The starting design was a 69-residue minibinder that sat against its target, an FAD-binding FR-type domain-containing protein from Silvanigrella, mainly by pairing backbone to backbone with it.

Target sequence: MTKIFFDKFSKTPDYESNIIEIENIESNYLIIKITRPDNFYFESGQYIPIYMKDNQGEFQFCYSIASSAKNKNYLELCIQITGEGRGVNFWKNLTIKDKIYFDKAKGNFKIININVPIFLFAGGSGISPVRSLLLDMIENNLELKNNIHLIYACKKAEVFSFENDFIQLSKKHASFLKVHFIAEEGNFVNKQKGNILLGIENLLSEITINSHFYICGSPGMVNAVWNNLLDKNISPSNIFKEF

Starting binder sequence: MIDLDDLPDEVKEAVELIRQYYDAQGLNIDFSVSDVERDDDDDDFYLLELLIYDEDTDEIMLETFRYRK

Structure prediction before any mutation:
């Protein structure tokens, strides 16, 4: 008979980092740059458990690393700060003088095959692991023979994280990289009005039987993209997701 | 999100018990199994590590539970 023990365990953090920079994206996201410990290893697509504390006690929340695995100087995080969660309160109360404590990187969200057309779907803070994966593909492959499409959706046109970086990447790598910004409302400049499913409809002619799809965002967004792709007879074995 | 085909039946049962615990508290959550390890100190125990998505806050918690059998 299986028995669960709901005891809490206290642990010492594996790593400690200083905050280098905090950028606020229209009160919807924080881009946080922290020092990278010399002995910290991660693979693109992974997340870190971050130690947090409030008046109810200690807890750990997980955040995907948005920066390149090759960047030895810092890690970047993209934090959703809308709403009233315990993590949101922790981040909103941090200053540049505070430290970040975390454990070793975890997760299996990774590129399975670089030799097929690749479609990356990111919603909100789900851009974090998607950006890290994209940077990894660009930095580690001398010649990419298939297109990479990044479909990045946010609620508002004004709240895209790393926007200028993606614009510059798409210009530099125009032979294979296309970046598609989609928002439901706001002041559209170089962005399409719609939700993330518009990205699938706009790219139907680019999809092949062997294409791979990587999806990260809220469960609702992930499920919507997943079901839409299945309805188009895309094999589940070609669809990879993370919430 | 959780695929238990490669895991023992007692792990599937453990996940279901944990879901019932959170459901009883009225929480709107989703789970992913992060890790399962045998407890080094006691052969009867396992450590089950879960990612817990809170659908009301969009926050992801990491929790470890001990289970046996």
């Amino acid at each position: 008979m299986t028995k669960i023990f709901f005891d809490k365990f206290s642990k010492t953090p594996d790593y400690e980092s200083n905050i280098i920079e905090i950028e606020n994206i229209e009160s919807n996201y924080l881009i946080i740059k922290i020092t990278r410990p010399d002995n910290f290893y991660f693979e693109s697509g992974q997340y870190i458990p971050i130690y947090m504390k409030d008046n109810q006690g200690e807890f750990q929340f997980c955040y995907s690393i948005a920066s390149s695995a090759k960047n030895k100087n810092y890690l970047e995080l993209c934090i959703q700060i809308t709403g009233e969660g315990r993590g949101v309160n922790f981040w909103k109360n941090l200053t540049i003088k505070d430290k970040i404590y975390f454990d070793k990187a975890k997760g299996n969200f990774k590129i399975i095959n670089i030799n097929v057309p690749i479609f990356l779907f990111a919603g909100g803070s789900g851009i974090s692991p998607v950006r890290s994966l994209l940077l990894d593909m660009i930095e580690n492959n001398l010649e990419l023979k298939n297109n990479i499409h990044l479909i990045y959706a946010c609620k508002k046109a004004e709240v895209f994280s790393f926007e200028n970086d993606f614009i510059q990447l798409s210009k530099k790598h125009a032979s294979f990289l296309k970046v598609h910004f989609i928002a439901e409302e706001g002041n559209f400049v170089n962005k399409q009005k719609g939700n993330i499913l518009l990205g699938i409809e706009n790219l139907l002619s680019e999809i092949t039987i062997n294409s791979h799809f990587y999806i990260c965002g809220s469960p609702g967004m992930v499920n919507a993209v997943w079901n839409n792709l299945l309805d188009k007879n895309i094999s589940p074995s070609n669809i990879f997701k993370e919430f | 999100m959780i695929d238990l085909d490669d895991l023992p039946d007692e792990v599937k049962e453990a996940v279901e018990l944990i879901r019932q615990y959170y459901d009883a508290q009225g929480l709107n959550i989703d789970f992913s199994v992060s890790d399962v390890e045998r407890d080094d100190d006691d052969d009867d125990f396992y450590l089950l590590e879960l990612l817990i998505y809170d659908e009301d806050t969009d926050e992801i918690m990491l929790e470890t539970f001990r289970y046996r059998k």

The binder's third strand paired with target Gln60 and Cys62 at one end and with target Lys3 and Phe5 at the other. Its helix lay against the same N-terminal stretch of the target, while its first two strands faced target Tyr47, Lys106 and Phe243. All structures here were computer models, and the effects on binding were predicted from them rather than measured. Each step applied one or more swaps to the running best binder and was compared with it.

Step 1, p.Glu59Arg/p.Phe65Val, ranked far lower than the starting design. Binder Glu59 had hydrogen-bonded to the backbone of target Arg86, Gly87 and Val88, and binder Phe65 had rested on target Ile4 and Phe6. The variant could not be placed reliably, so its contacts were unknown. A carboxylate suits the exposed amides at the start of a helix whereas arginine does not, and valine offers less surface than phenylalanine, so either swap could have been responsible.

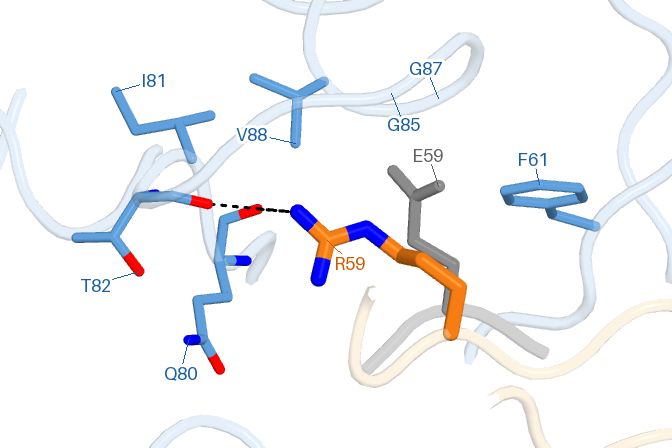
The p.Glu59Arg swap near target Phe61, Gly85, Gly87 and Val88, with the old side chain gray, the new one orange and target residues blue. Only one of the repeated predictions is pictured each time, with dashes for its possible hydrogen bonds; the description keeps to bonds found in a majority of the models.

In step 2, p.Ser32Phe/p.Ile60Gly was predicted to bind more weakly. Binder Phe32 touched target Phe243, as serine had. Binder Gly60 kept the backbone hydrogen bond to target Cys62 but lost isoleucine's packing against Cys62 and Phe243. Stripping that side chain and loosening the strand was the likelier cause, although the swaps were not tested separately.

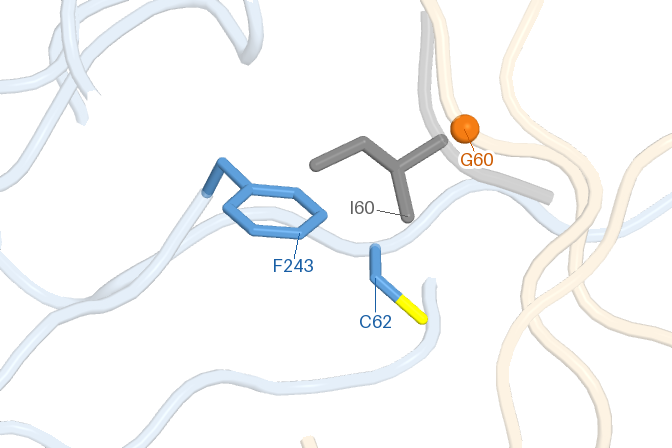
The p.Ile60Gly swap beside target Cys62 and Phe243.

Step 3 introduced p.Tyr53Arg, which left the ranking about level and was not kept. Binder Tyr53 had lain against target Ser218, Pro219 and Phe243, whereas arginine reached only Pro219. The hydrogen bond from binder Ser34 to target Tyr47 also disappeared. The lost contacts apparently contributed little, or were offset in some way.

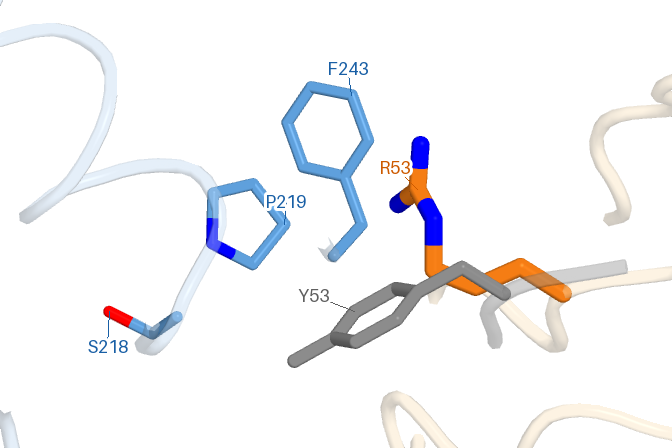
The p.Tyr53Arg swap with target Ser218, Pro219 and Phe243.

With p.Glu10Thr, step 4 was expected to leave affinity essentially unchanged. Both residues at this position in the binder's helix only grazed target Thr2, so there was little to gain or lose. The starting design remained the running best.

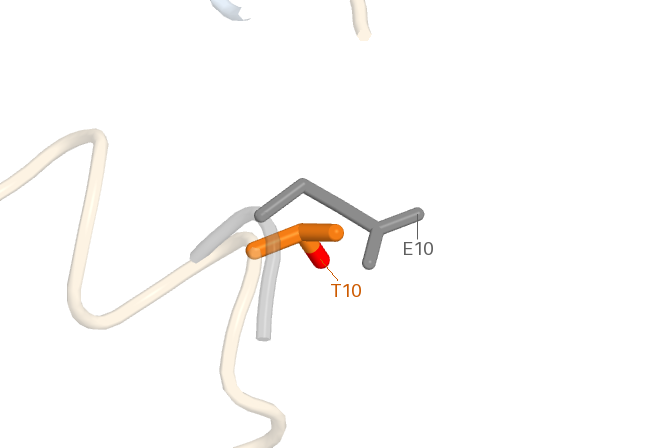
The p.Glu10Thr swap, with the old binder overlaid on the new pose and no target residue near enough to draw.

Step 5, p.Met61Glu, was expected to enhance affinity and became the running best. Glutamate in the binder's third strand leaned on target Phe61 just as methionine had, and binder Met1 lost its contact with target Glu242. These contacts did not explain the gain, though attraction to nearby target Lys8 was one possibility.

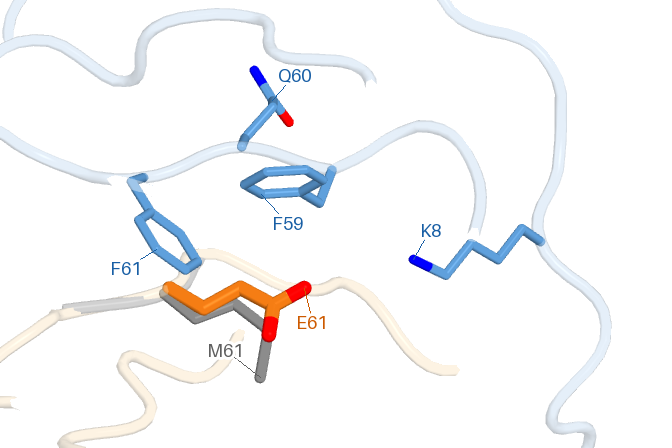
The p.Met61Glu swap among target Lys8, Phe59, Gln60 and Phe61.

The pair in step 6, p.Phe31Ile/p.Ser32Tyr, ranked higher and was carried forward. In the binder's first strand, position 31 made no lasting target contact before or after, while position 32 stayed against target Phe243. Tyrosine may have covered that ring better than serine, and isoleucine may have steadied the strand, but neither swap could be credited alone.

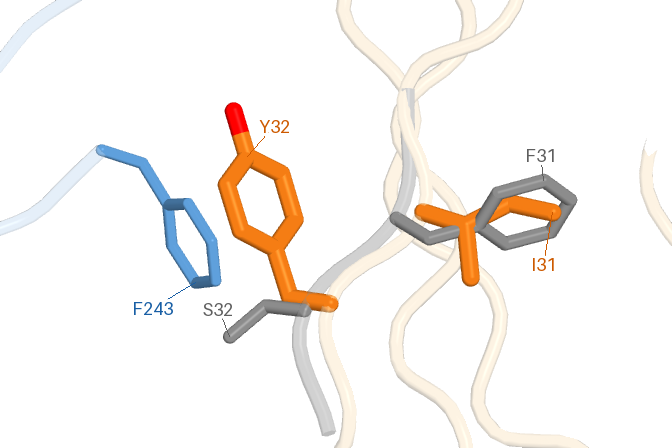
The p.Phe31Ile/p.Ser32Tyr swaps with target Phe243.

Step 7 combined p.Phe65Trp/p.Arg68Pro and ranked about the same, so neither swap was retained. Binder position 65 exchanged its contact with target Phe6 for one with target Lys3. Proline, which has no amide hydrogen, lost the backbone pairing that binder Arg68 had made with that lysine. The level result could have hidden opposing effects.

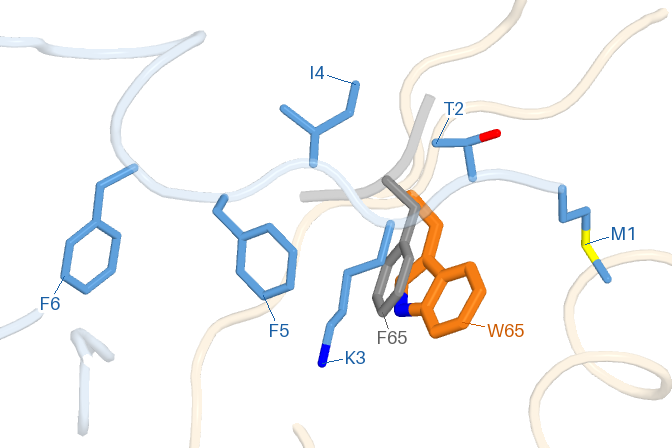
The p.Phe65Trp swap alongside target Met1 through Phe6.

Predicted affinity hardly moved with p.Leu17Glu/p.Arg68Leu in step 8. In the binder's helix, Leu17 had packed against target Ile4, whereas glutamate only brushed target Thr2 and Ile4. Binder Leu68 preserved the backbone bond to target Lys3 and added packing against it. A small loss and a small gain may have cancelled, and the running best stood.

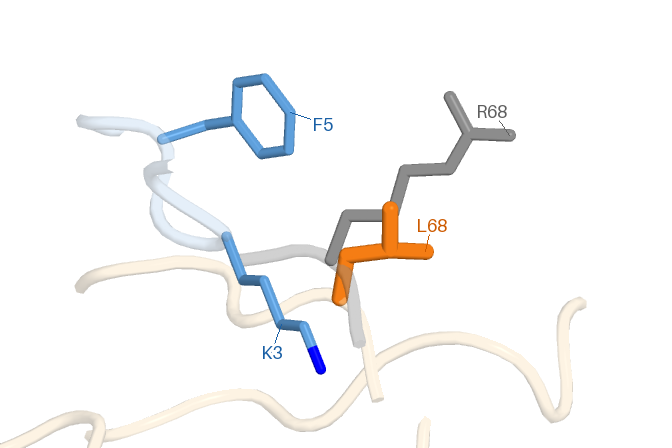
The p.Arg68Leu swap next to target Lys3 and Phe5.

Step 9, p.Thr64Ile, ranked on a par with the running best and was set aside. Binder Thr64 had made only glancing contact with target Asp7, while isoleucine packed against target Phe9 and paired with its backbone. Further along the strand, binder Arg68 lost its backbone bond to target Lys3, suggesting a trade of one pairing for another.

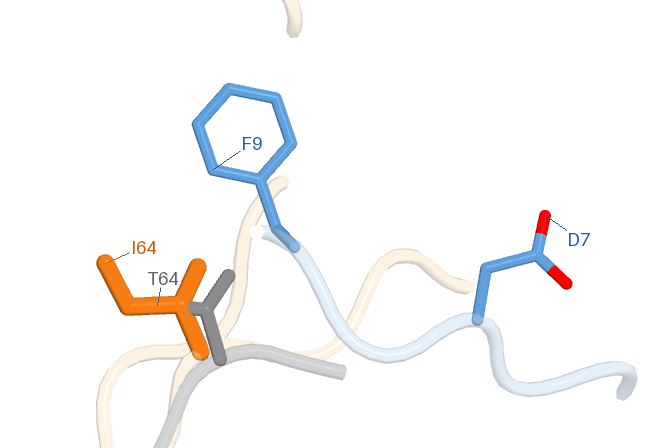
The p.Thr64Ile swap near target Asp7 and Phe9.

In step 10, p.Ala14Ile/p.Phe65Trp was predicted to bind more tightly, and both swaps joined the running best. Binder Ala14 had scarcely reached target Ile4, but isoleucine met both Ile4 and Phe6. Binder Trp65 spread across target Phe6, Asp7 and Lys8, where phenylalanine had covered only Phe6. Among other shifts, binder Leu47 gained target Phe9, binder Leu17 left target Ile4, and binder Arg68 lost its bond to target Lys3. The larger side chains plausibly made a better seat for the target's N-terminal stretch. Tryptophan had brought no net gain alongside proline in step 7, so its own share remained uncertain.

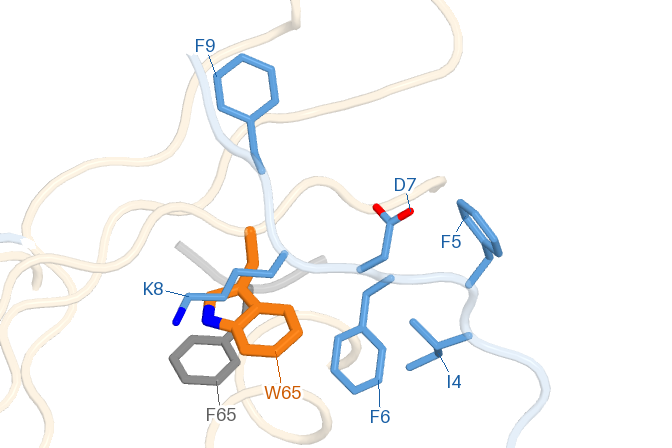
The p.Phe65Trp swap alongside target Ile4 through Phe9.

Step 11 tried p.Asp3Pro/p.Thr64Ile, with no appreciable change in rank, and was dropped. Binder position 3, in a loop, held no stable target contact in either form. Binder Thr64 by now already packed against target Phe9 and paired with its backbone, and isoleucine merely did the same.

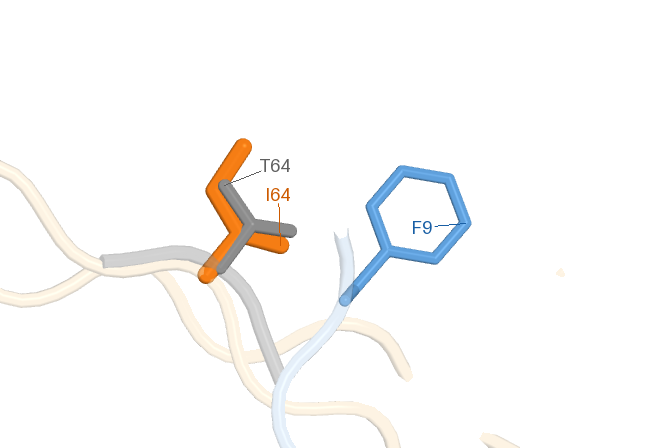
The p.Thr64Ile swap beside target Phe9.

The variant from step 12, p.Asp9Pro, was predicted to bind about as tightly as the running best and was not adopted. Neither residue at this spot in the binder's helix engaged the target consistently, which fitted the neutral result.

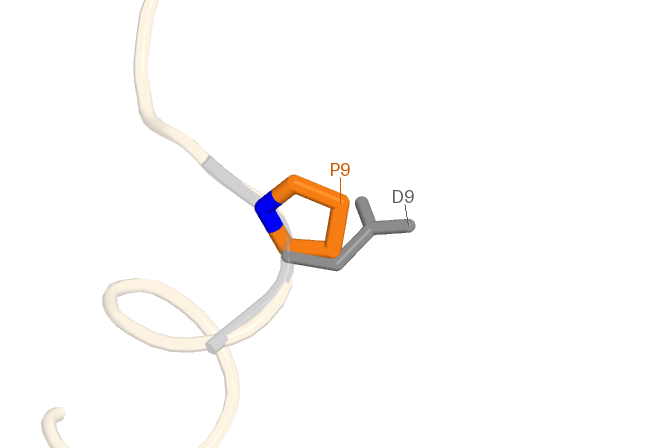
The p.Asp9Pro swap, with no target residue close enough to show.

Step 13, p.Ile14Val/p.Glu49Ala, was expected to reduce affinity and was discarded. Binder Val14 still touched target Ile4 and Phe6, but alanine in the second strand lost the salt bridge and packing that binder Glu49 had made with target Lys106. Binder Asp35 formed a bridge to that lysine instead, apparently without making up the difference. The missing glutamate was the more visible explanation, though the smaller valine may also have cost something.

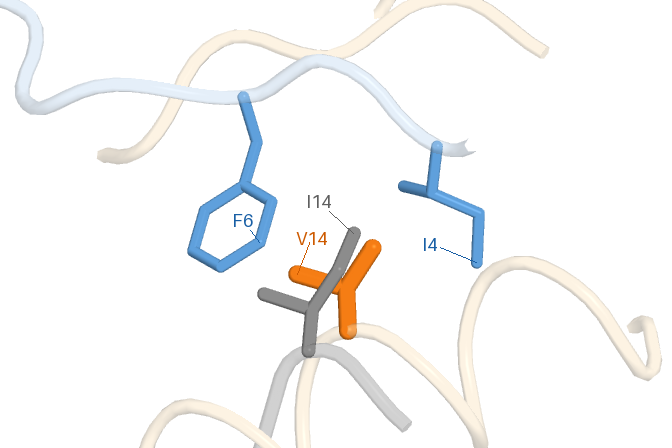
The p.Ile14Val swap with target Ile4 and Phe6.

The ranking held roughly steady for p.Leu47Lys in step 14, and leucine stayed. Both binder residues lay against target Phe9, probably because the hydrocarbon part of lysine could stand in for leucine while its charge remained in solvent.

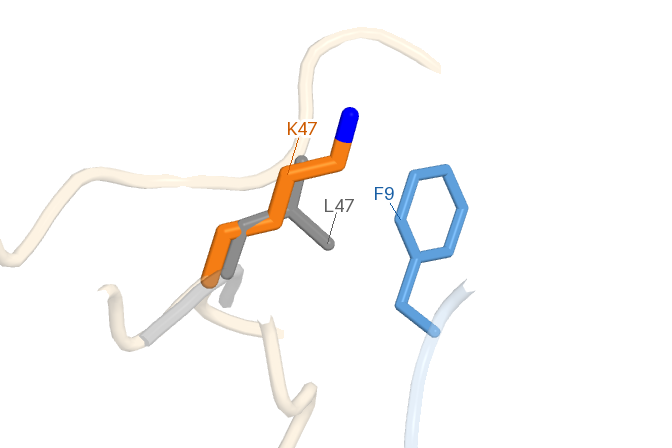
The p.Leu47Lys swap next to target Phe9.

Step 15 applied p.Thr64Ile alone, and expected affinity was much the same. Packing and backbone pairing with target Phe9 persisted, suggesting that the binder's backbone mattered more here than the choice between two branched side chains. Threonine was retained.

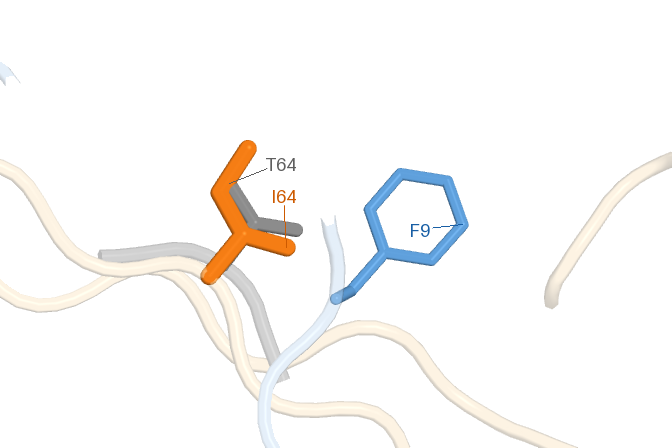
The p.Thr64Ile swap with target Phe9.

In step 16, p.Glu49Lys/p.Thr57Ala ranked lower and was rejected. Binder Lys49 put a positive charge beside target Lys106 where there had been a salt bridge. Binder Ala57 only skimmed target Gly85, on which threonine had rested, and binder Leu62 lost contact with target Cys62. Losing the charge pair was a likely cause, in agreement with step 13, although both steps included a second swap.

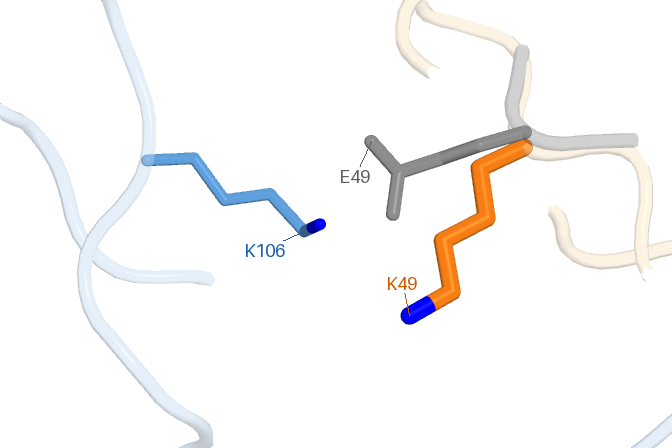
The p.Glu49Lys swap beside target Lys106.

Step 17, p.Glu16Arg, made no real difference to predicted binding and was not kept. This position in the binder's helix had no sustained target contact with either charge, which probably explained its tolerance.

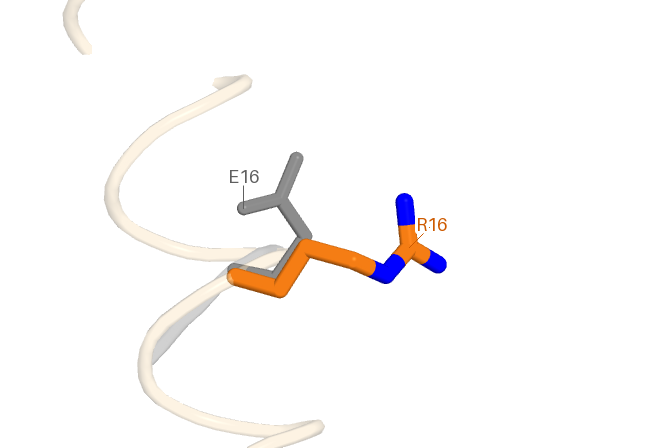
The p.Glu16Arg swap, with no target residue within drawing range.

The overall best was the design from step 10, carrying p.Ala14Ile/p.Phe31Ile/p.Ser32Tyr/p.Met61Glu/p.Phe65Trp. It ranked far higher than the start, and its interface was modelled with confidence.

Final binder sequence: MIDLDDLPDEVKEIVELIRQYYDAQGLNIDIYVSDVERDDDDDDFYLLELLIYDEDTDEIELETWRYRK

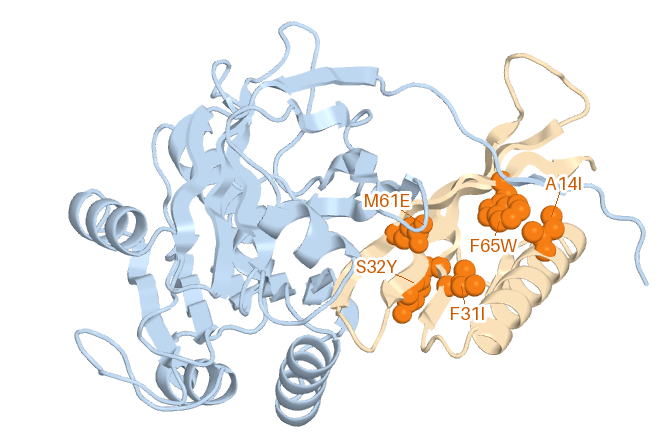
The whole final complex, with the target pale blue, the binder pale orange and side chains that differ from the start as orange spheres.

The predictions favored a binder whose third strand paired with two parts of the target. Binder Ile60 and Leu62 bonded to the backbone of target Cys62 and Gln60, respectively. Binder Thr64, Arg66 and Arg68 bonded to target Phe9, Asp7 and Phe5, a register shifted by two residues from the start. Around that strand, the favored designs had bulky nonpolar or aromatic side chains: binder Ile14 and Trp65 around target Phe6, and binder Tyr32 and Ile60 against target Phe243. They also had acidic ones, with binder Glu49 at target Lys106, binder Glu59 at the backbone of target Arg86 to Val88, and binder Glu61 and Glu63 near target Lys8.

The changes to avoid, each inferred from paired swaps, were removing or reversing the charge at binder position 49, arginine at 59, glycine at 60 and possibly a small side chain at 65. Swaps at binder positions 3, 9, 10 and 16, at or beyond the rim of the interface, offered no predicted benefit.